Biochemist: The target is a DUF2188 domain-containing protein from the Burkholderia cepacia complex, possibly just one domain of it, and the binder is a nanobody.

Target sequence: MDHDSFRVGDHEYRFNAVPLTDGGWTTSIVHIDHGKFPPNEQRVDGSKRFATEDDARAHAEVMAHDLAKRQLDETHE

Starting nanobody: QVQLVESGGGLVQAEGSLRLSCLVSGDGVDLNFVGWYRQAPGKQREFVARILLGDDTEYADSVRGRFTISKDNSKKTLYLQMGSLQPEDTAVYYCRLVFSRVYWGQGTQVTVSS

A model of the two together, with the target as the first chain:
């Protein structure tokens, strides 16, 4: 079971905490569109800094879910 | 503010069943990303089941076929129907919501006796 990702249809969202050199953490999302050939991969980096890996990962997960919700809303127009 | 309150845990014999509930409250809350996790004594918290955007479900291999996750959006309630329970299912069960942040409930104890 992959706790760092989820799919909505052909769209996969991977979310990560990324360590900074000062001991802090930031966030990164990778969005993969498996409906393309080859799969289209895009990266979205966060700008917030977190003191712990767990806080960054939780924020990255929220970011990824928000991105997925916006993606779904756009396809229903 | 968002709150999650689990209920339905208890003591049950092996091969028995339980239904857990998680009441979610808060203005504007949705249940697009909700799930159940569990933690046995001395072990790491582990994934059990989740509902994703579009209502797809996922299960840990250890519970697939025995547990069923469901939700009632009108009641803002997440459920876990647990069947064919075994002593290895003994744990504190937590509901989890991803919304404005990650929210956890307080947990409900499930104890399965042999």
């Amino acid at each position: 079971m992959d706790h760092d990702s989820f799919r909505v249809g052909d769209h996969e969202y991977r979310f990560n905490a990324v360590p900074l050199t000062d001991g802090g953490w930031t966030t990164s999302i990778v969005h993969i569109d498996h409906g393309k050939f080859p799969p289209n991969e895009q990266r979205v980096d966060g700008s917030k800094r977190f003191a712990t890996e767990d806080d960054a990962r939780a924020h990255a997960e929220v970011m990824a879910h928000d991105l997925a919700k916006r993606q779904l809303d756009e396809t229903h127009e | 503010q968002v709150q999650l309150v689990e209920s339905g845990g208890g003591l049950v014999q092996a091969e028995g069943s339980l239904r857990l509930s998680c009441l979610v409250s808060g203005d504007g809350v949705d249940l697009n990303f909700v799930g159940w996790y569990r933690q046995a004594p001395g072990k790491q918290r582990e994934f059990v089941a989740r509902i994703l955007l579009g209502d797809d479900t996922e299960y840990a291999d250890s519970v697939r076929g025995r547990f069923t996750i469901s939700k009632d959006n009108s009641k803002k309630t997440l459920y876990l129907q647990m069947g064919s329970l075994q002593p290895e299912d003994t744990a504190v069960y937590y509901c989890r919501l991803v919304f404005s942040r990650v929210y956890w409930g307080q947990g409900t104890q499930v104890t399965v006796s042999s």

Where is the site?

Structural biologist: It spans the target's helical stretch from Ala58 to Leu72, the strand from Ser5 to Val8, and adjoining loops. Numbering is sequential along each chain, not by an antibody scheme. Every structure and binding effect here is computed, not measured.

Biochemist: Would E58V, in CDR2, disrupt binding?

Structural biologist: Yes, predicted binding suffers badly, and no reliable pose emerges. The binder's Glu58 has no steady target contact, so the contacts don't explain this.

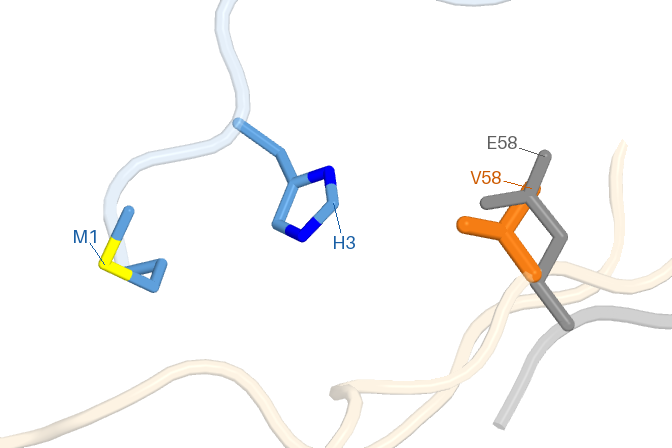
E58V near target Met1 and His3, with the old side chain gray, the new one orange and target residues blue. The close-ups each come from a single predicted structure, whose polar contacts are dashed; the text goes by what most predictions agree on, which may be fewer bonds.

Biochemist: Does the R50Q mutant, also in CDR2, bind less well?

Structural biologist: Yes, less well in the prediction, with an uncertain pose. Arg50 hydrogen-bonds to the backbone of target Ser5, which the shorter, neutral glutamine may not manage.

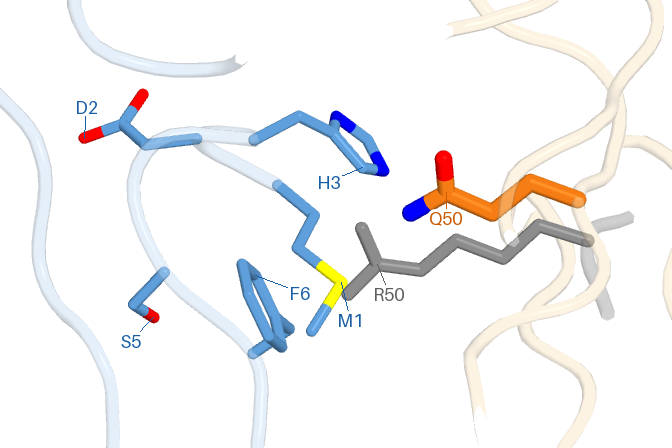
R50Q near target Asp2, His3, Ser5 and Phe6.

Biochemist: With V98H and R101M in CDR3, is the binder less sticky?

Structural biologist: Yes, it is modelled as far less sticky, without a dependable pose. Val98 nestles against target Glu61, Val62 and His65, while Arg101 only grazes Val62. Histidine may crowd the helix, but the mutations can't be separated.

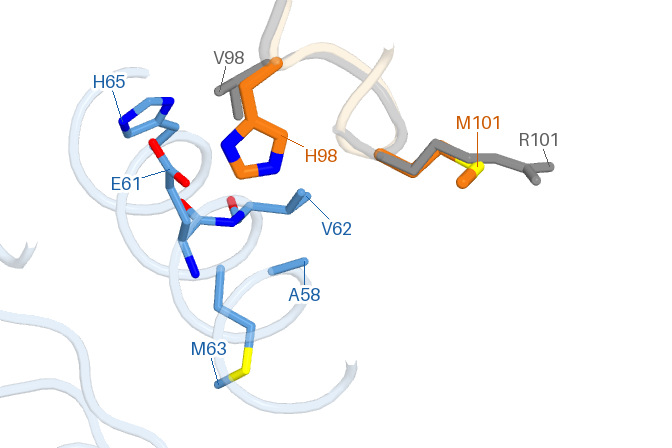
V98H and R101M laid onto the earlier pose, near target Glu61, Val62 and His65.

Biochemist: Assume R96L and F99L in CDR3. Does predicted binding drop?

Structural biologist: Yes, steeply, and the placement becomes uncertain. Leucine cannot replace Arg96's salt bridge to target Glu61. That is a plausible cause, though Phe99, which skims target Val62 and Lys69, changes too.

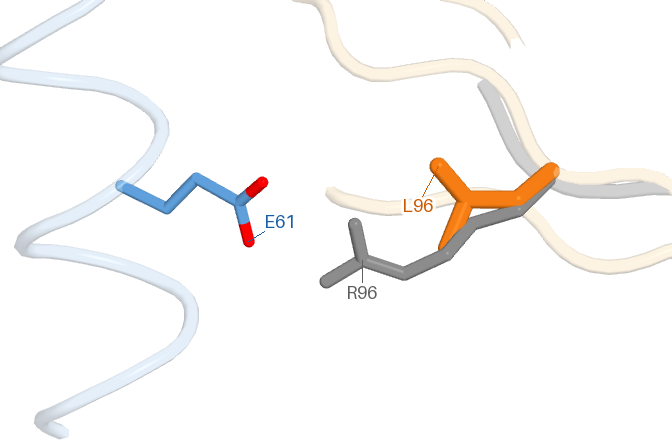
R96L laid onto the earlier pose, beside target Glu61.

Biochemist: What does F33L, in CDR1, do to complex formation?

Structural biologist: It is predicted to disfavour it. Phe33 rests against target Phe6, His65 and Lys69, whereas leucine keeps only His65.

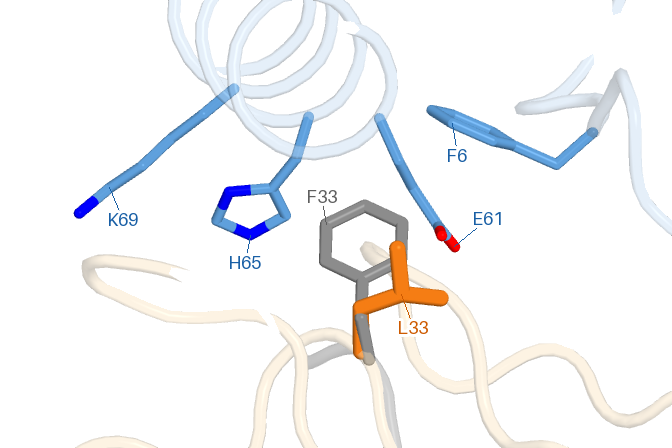
F33L among target Phe6, Glu61, His65 and Lys69.

Biochemist: What would you expect from R101Q alone?

Structural biologist: Expect roughly unchanged binding. Both side chains just brush target Val62, so the charge seems dispensable. The starting nanobody remains the working design.

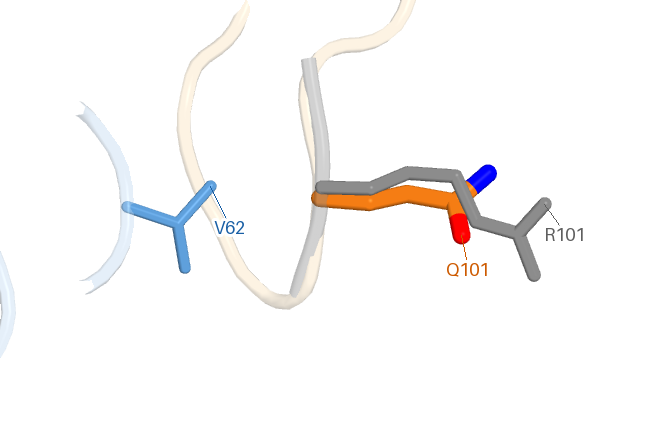
R101Q beside target Val62.

Biochemist: Would F33N disrupt binding?

Structural biologist: No, predicted binding looks undisturbed, though the mutation isn't kept. Like leucine, asparagine retains only target His65, so the lost contacts alone can't explain why leucine fares worse.

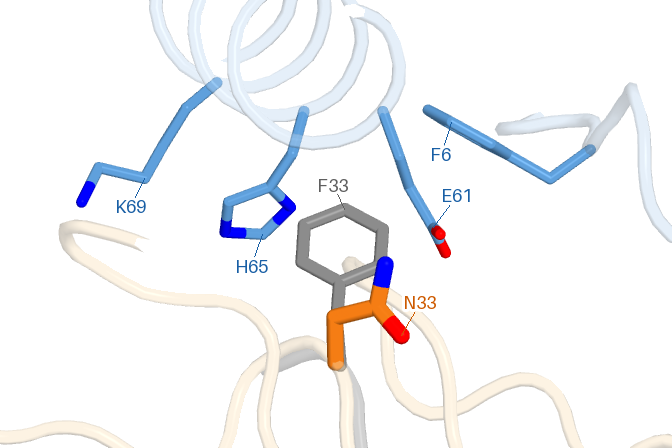
F33N among target Phe6, Glu61, His65 and Lys69.

Biochemist: Does the V98A mutant bind less well?

Structural biologist: Yes, predicted binding is weaker and the pose unreliable. Alanine probably leaves unfilled space where valine meets target Glu61, Val62 and His65.

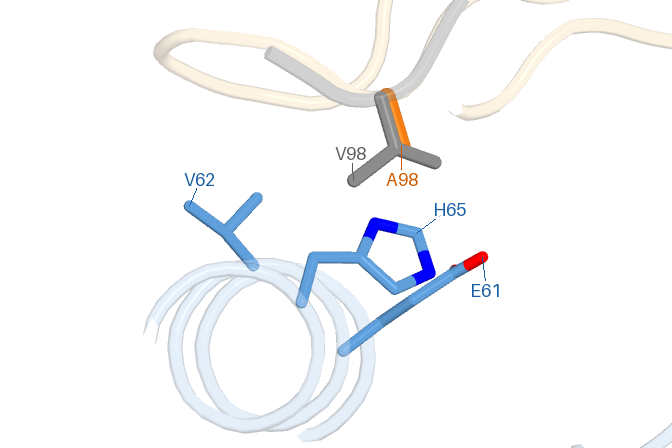
V98A against target Glu61, Val62 and His65.

Biochemist: Does L53P, in CDR2, make the binder less sticky?

Structural biologist: No, it is modelled as stickier, and this becomes the working design. Leucine touches target Val8, Ala68, Lys69 and Leu72; proline keeps Val8 and Ala68 and trades the others for Phe6. The binder's Phe33 also reaches target Glu61. Proline's compact, rigid ring may seat the loop better between strand and helix.

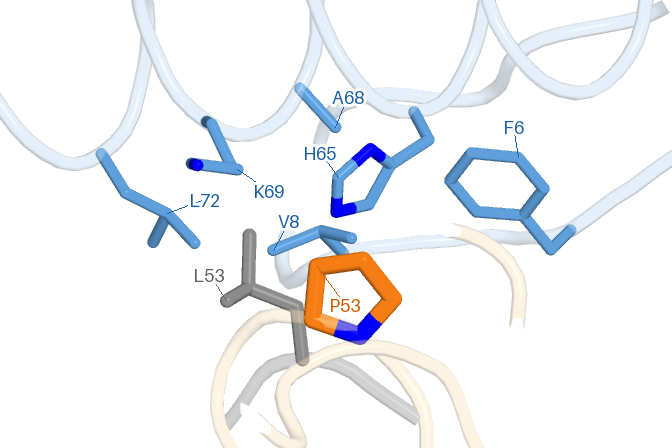
L53P among target Phe6, Val8, Ala68, Lys69 and Leu72.

Biochemist: Assume we add S100L in CDR3. Does predicted binding drop?

Structural biologist: Yes, sharply. Leucine, like serine, hardly meets target Val62, while the binder's Pro53 loses target Phe6. The extra bulk may shift the binder without adding useful packing.

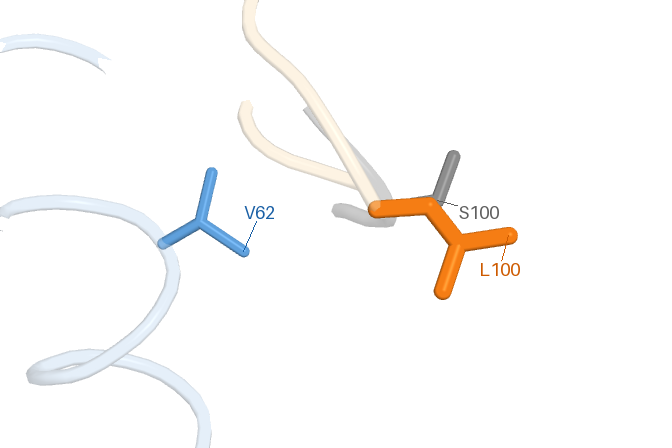
S100L beside target Val62.

Biochemist: How do N32T and F33Y, in CDR1, affect complex formation?

Structural biologist: They are predicted to favour it, and both join the working design. Thr32 settles against target His65 and Lys69, which asparagine only brushes. Tyr33 keeps the ring's contacts with target Phe6, Glu61 and His65, and its hydroxyl hydrogen-bonds to Glu61. The binder's Arg50 also swaps packing against target His3 for a hydrogen bond to Asp2's backbone. Neither mutation can take sole credit.

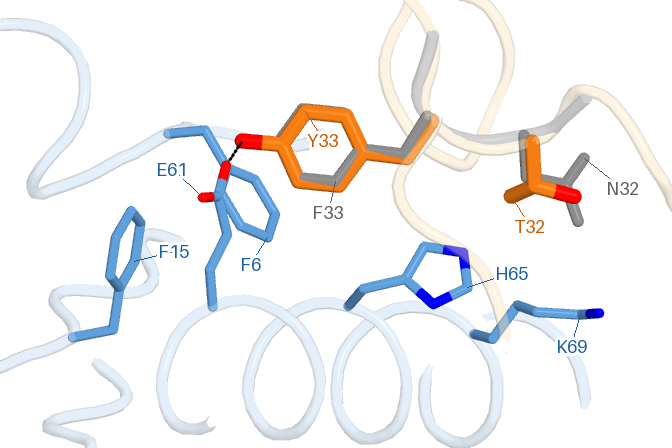
N32T and F33Y near target Phe6, Glu61, His65 and Lys69.

Biochemist: What would you expect from R50Q on this background?

Structural biologist: Expect weaker binding, likely. Glutamine loses the bond to target Asp2's backbone and only skims His3, and the binder's Pro53 leaves target Val8. The binder's Thr32 trades packing for a hydrogen bond with target His65, and Val98's backbone bonds there too, apparently without compensating.

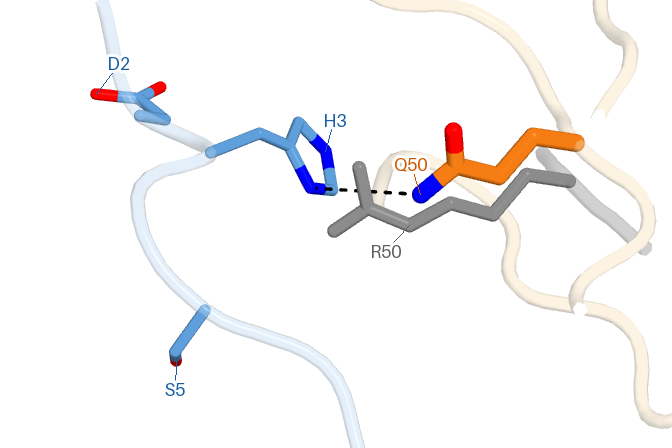
R50Q near target Asp2, His3 and Ser5.

Biochemist: Would Y33V with P53L disrupt binding?

Structural biologist: Yes, severely, in the prediction. Val33 keeps only target His65, and Leu53 touches target Ala68 and Lys69 instead of Val8 and Ala68. Also gone are the binder's Asp30 salt bridge to target Lys69, Thr32's packing against His65 and Arg50's bond to Asp2. The damage is widespread, and neither mutation can be singled out.

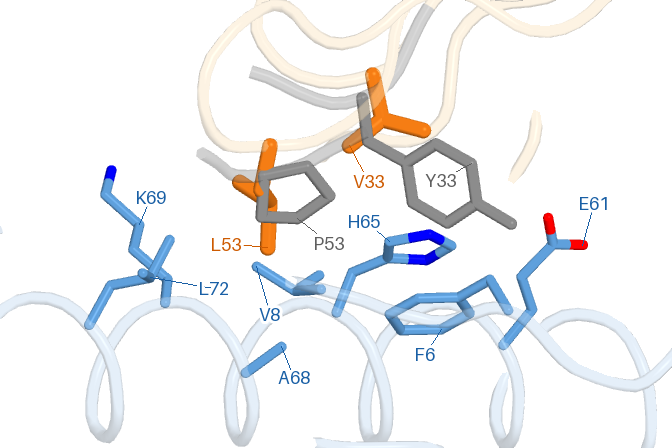
Y33V and P53L near target Phe6, Val8, Glu61, His65, Ala68 and Lys69.

Biochemist: Does the V98Y mutant bind less well?

Structural biologist: Yes, far less well by prediction, with no trustworthy pose. Given alanine's result too, the space against target Glu61, Val62 and His65 seems to suit something valine-sized.

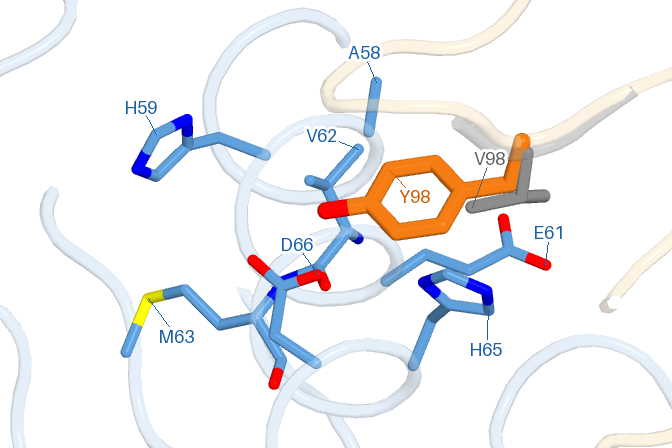
V98Y laid onto the earlier pose, near target Glu61, Val62 and His65.

Biochemist: With S100W and R101Y, is the binder less sticky?

Structural biologist: Yes, it is modelled as much less sticky, with no clear placement. Both original residues only graze target Val62. Bulk at binder position 100 may hurt, as leucine suggests, but tyrosine could contribute.

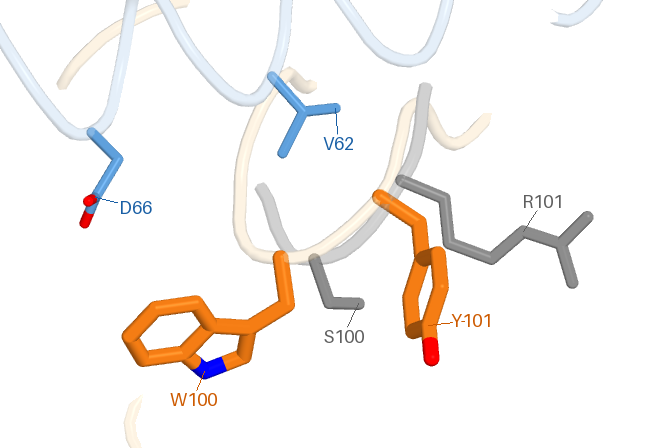
S100W and R101Y near target Val62 and Asp66.

Biochemist: Assume D30N in CDR1 and G54H in CDR2. Does predicted binding drop?

Structural biologist: Yes, greatly, and the pose is uncertain. Asparagine lacks the charge for Asp30's salt bridge to target Lys69. Gly54 lies lightly against target Val8 and Leu72, where histidine might crowd or strain the loop. Either could be responsible.

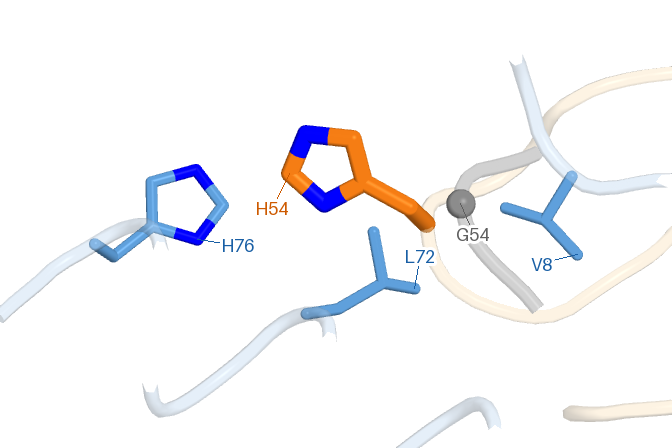
G54H near target Val8, Leu72 and His76.

Biochemist: What does R50E do to complex formation?

Structural biologist: It is predicted to disfavour it strongly. Glutamate hydrogen-bonds to target His3, but the bond to Asp2's backbone goes, and the binder's Pro53 loses target Val8. A negative charge near Asp2 may explain why it fares worse than neutral glutamine.

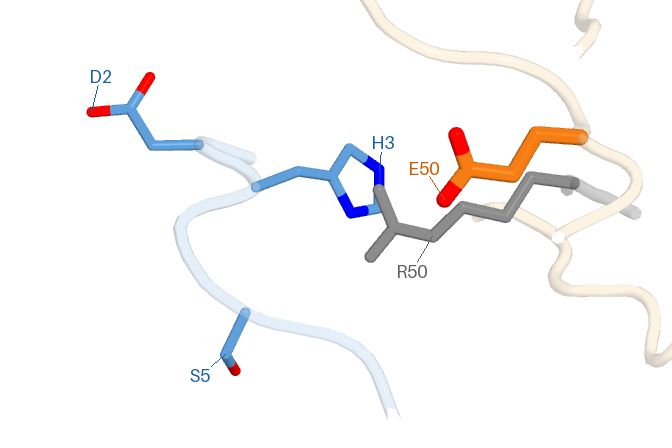
R50E near target Asp2, His3 and Ser5.

Biochemist: What would you expect from D56Y, in CDR2?

Structural biologist: Expect stronger binding, probably, so it joins the working design. Aspartate hydrogen-bonds to the backbone of target Gly9; tyrosine instead lies across Val8 and Gly9, plausibly burying more nonpolar surface. Target His65 gains contact with the binder's Pro53 and hydrogen bonds from Thr32 and Val98's backbone, while Thr32's packing there and Arg50's bond to target Asp2 go.

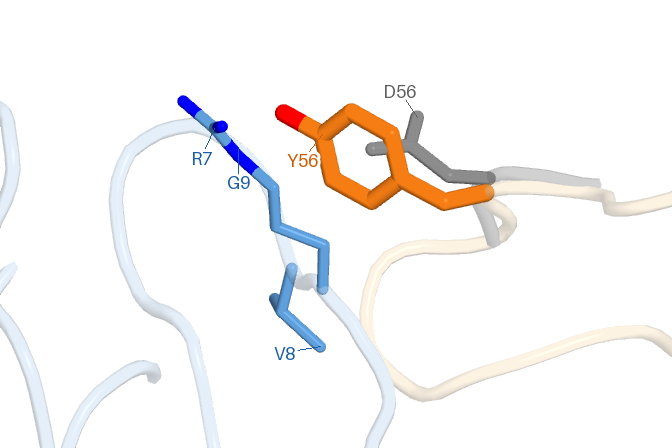
D56Y near target Arg7, Val8 and Gly9.

Biochemist: Which design is best overall?

Structural biologist: The one carrying N32T, F33Y, L53P and D56Y. Its predicted binding is far better than the start's, and its modelled interface is confident.

Final nanobody: QVQLVESGGGLVQAEGSLRLSCLVSGDGVDLTYVGWYRQAPGKQREFVARILPGDYTEYADSVRGRFTISKDNSKKTLYLQMGSLQPEDTAVYYCRLVFSRVYWGQGTQVTVSS

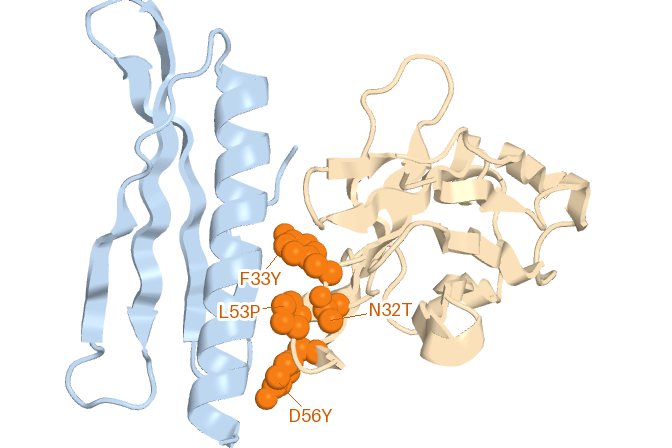
The final complex, target pale blue and binder pale orange, with side chains that differ from the start as orange spheres.

Biochemist: So what does this target want from a binder?

Structural biologist: Along the helix, the predictions favour complementary charges and a close fit. The binder's Asp30 pairs with target Lys69, and Arg96 with Glu61, though each is only changed alongside another residue. Val98 fits against target Glu61, Val62 and His65, with Val102 against Ala58. Small, polar Thr32 bonds to target His65, and neighbouring Tyr33 offers a ring for Phe6 and His65 and a hydroxyl for Glu61.

Along the strand and its loops, they favour compact Pro53 between target Val8 and the helix, and aromatic Tyr56 over Val8 and Gly9. The binder's Leu52 covers target Phe6 and Phe47 meets His3, while long, positive Arg50 touches His3 and bonds to Ser5's backbone.

On the binder, the predictions argue against neutral or acidic replacements for Arg50, shrinking or enlarging Val98, bulk at position 100, leucine at 33, and valine in place of Glu58, even though that residue makes no steady contact.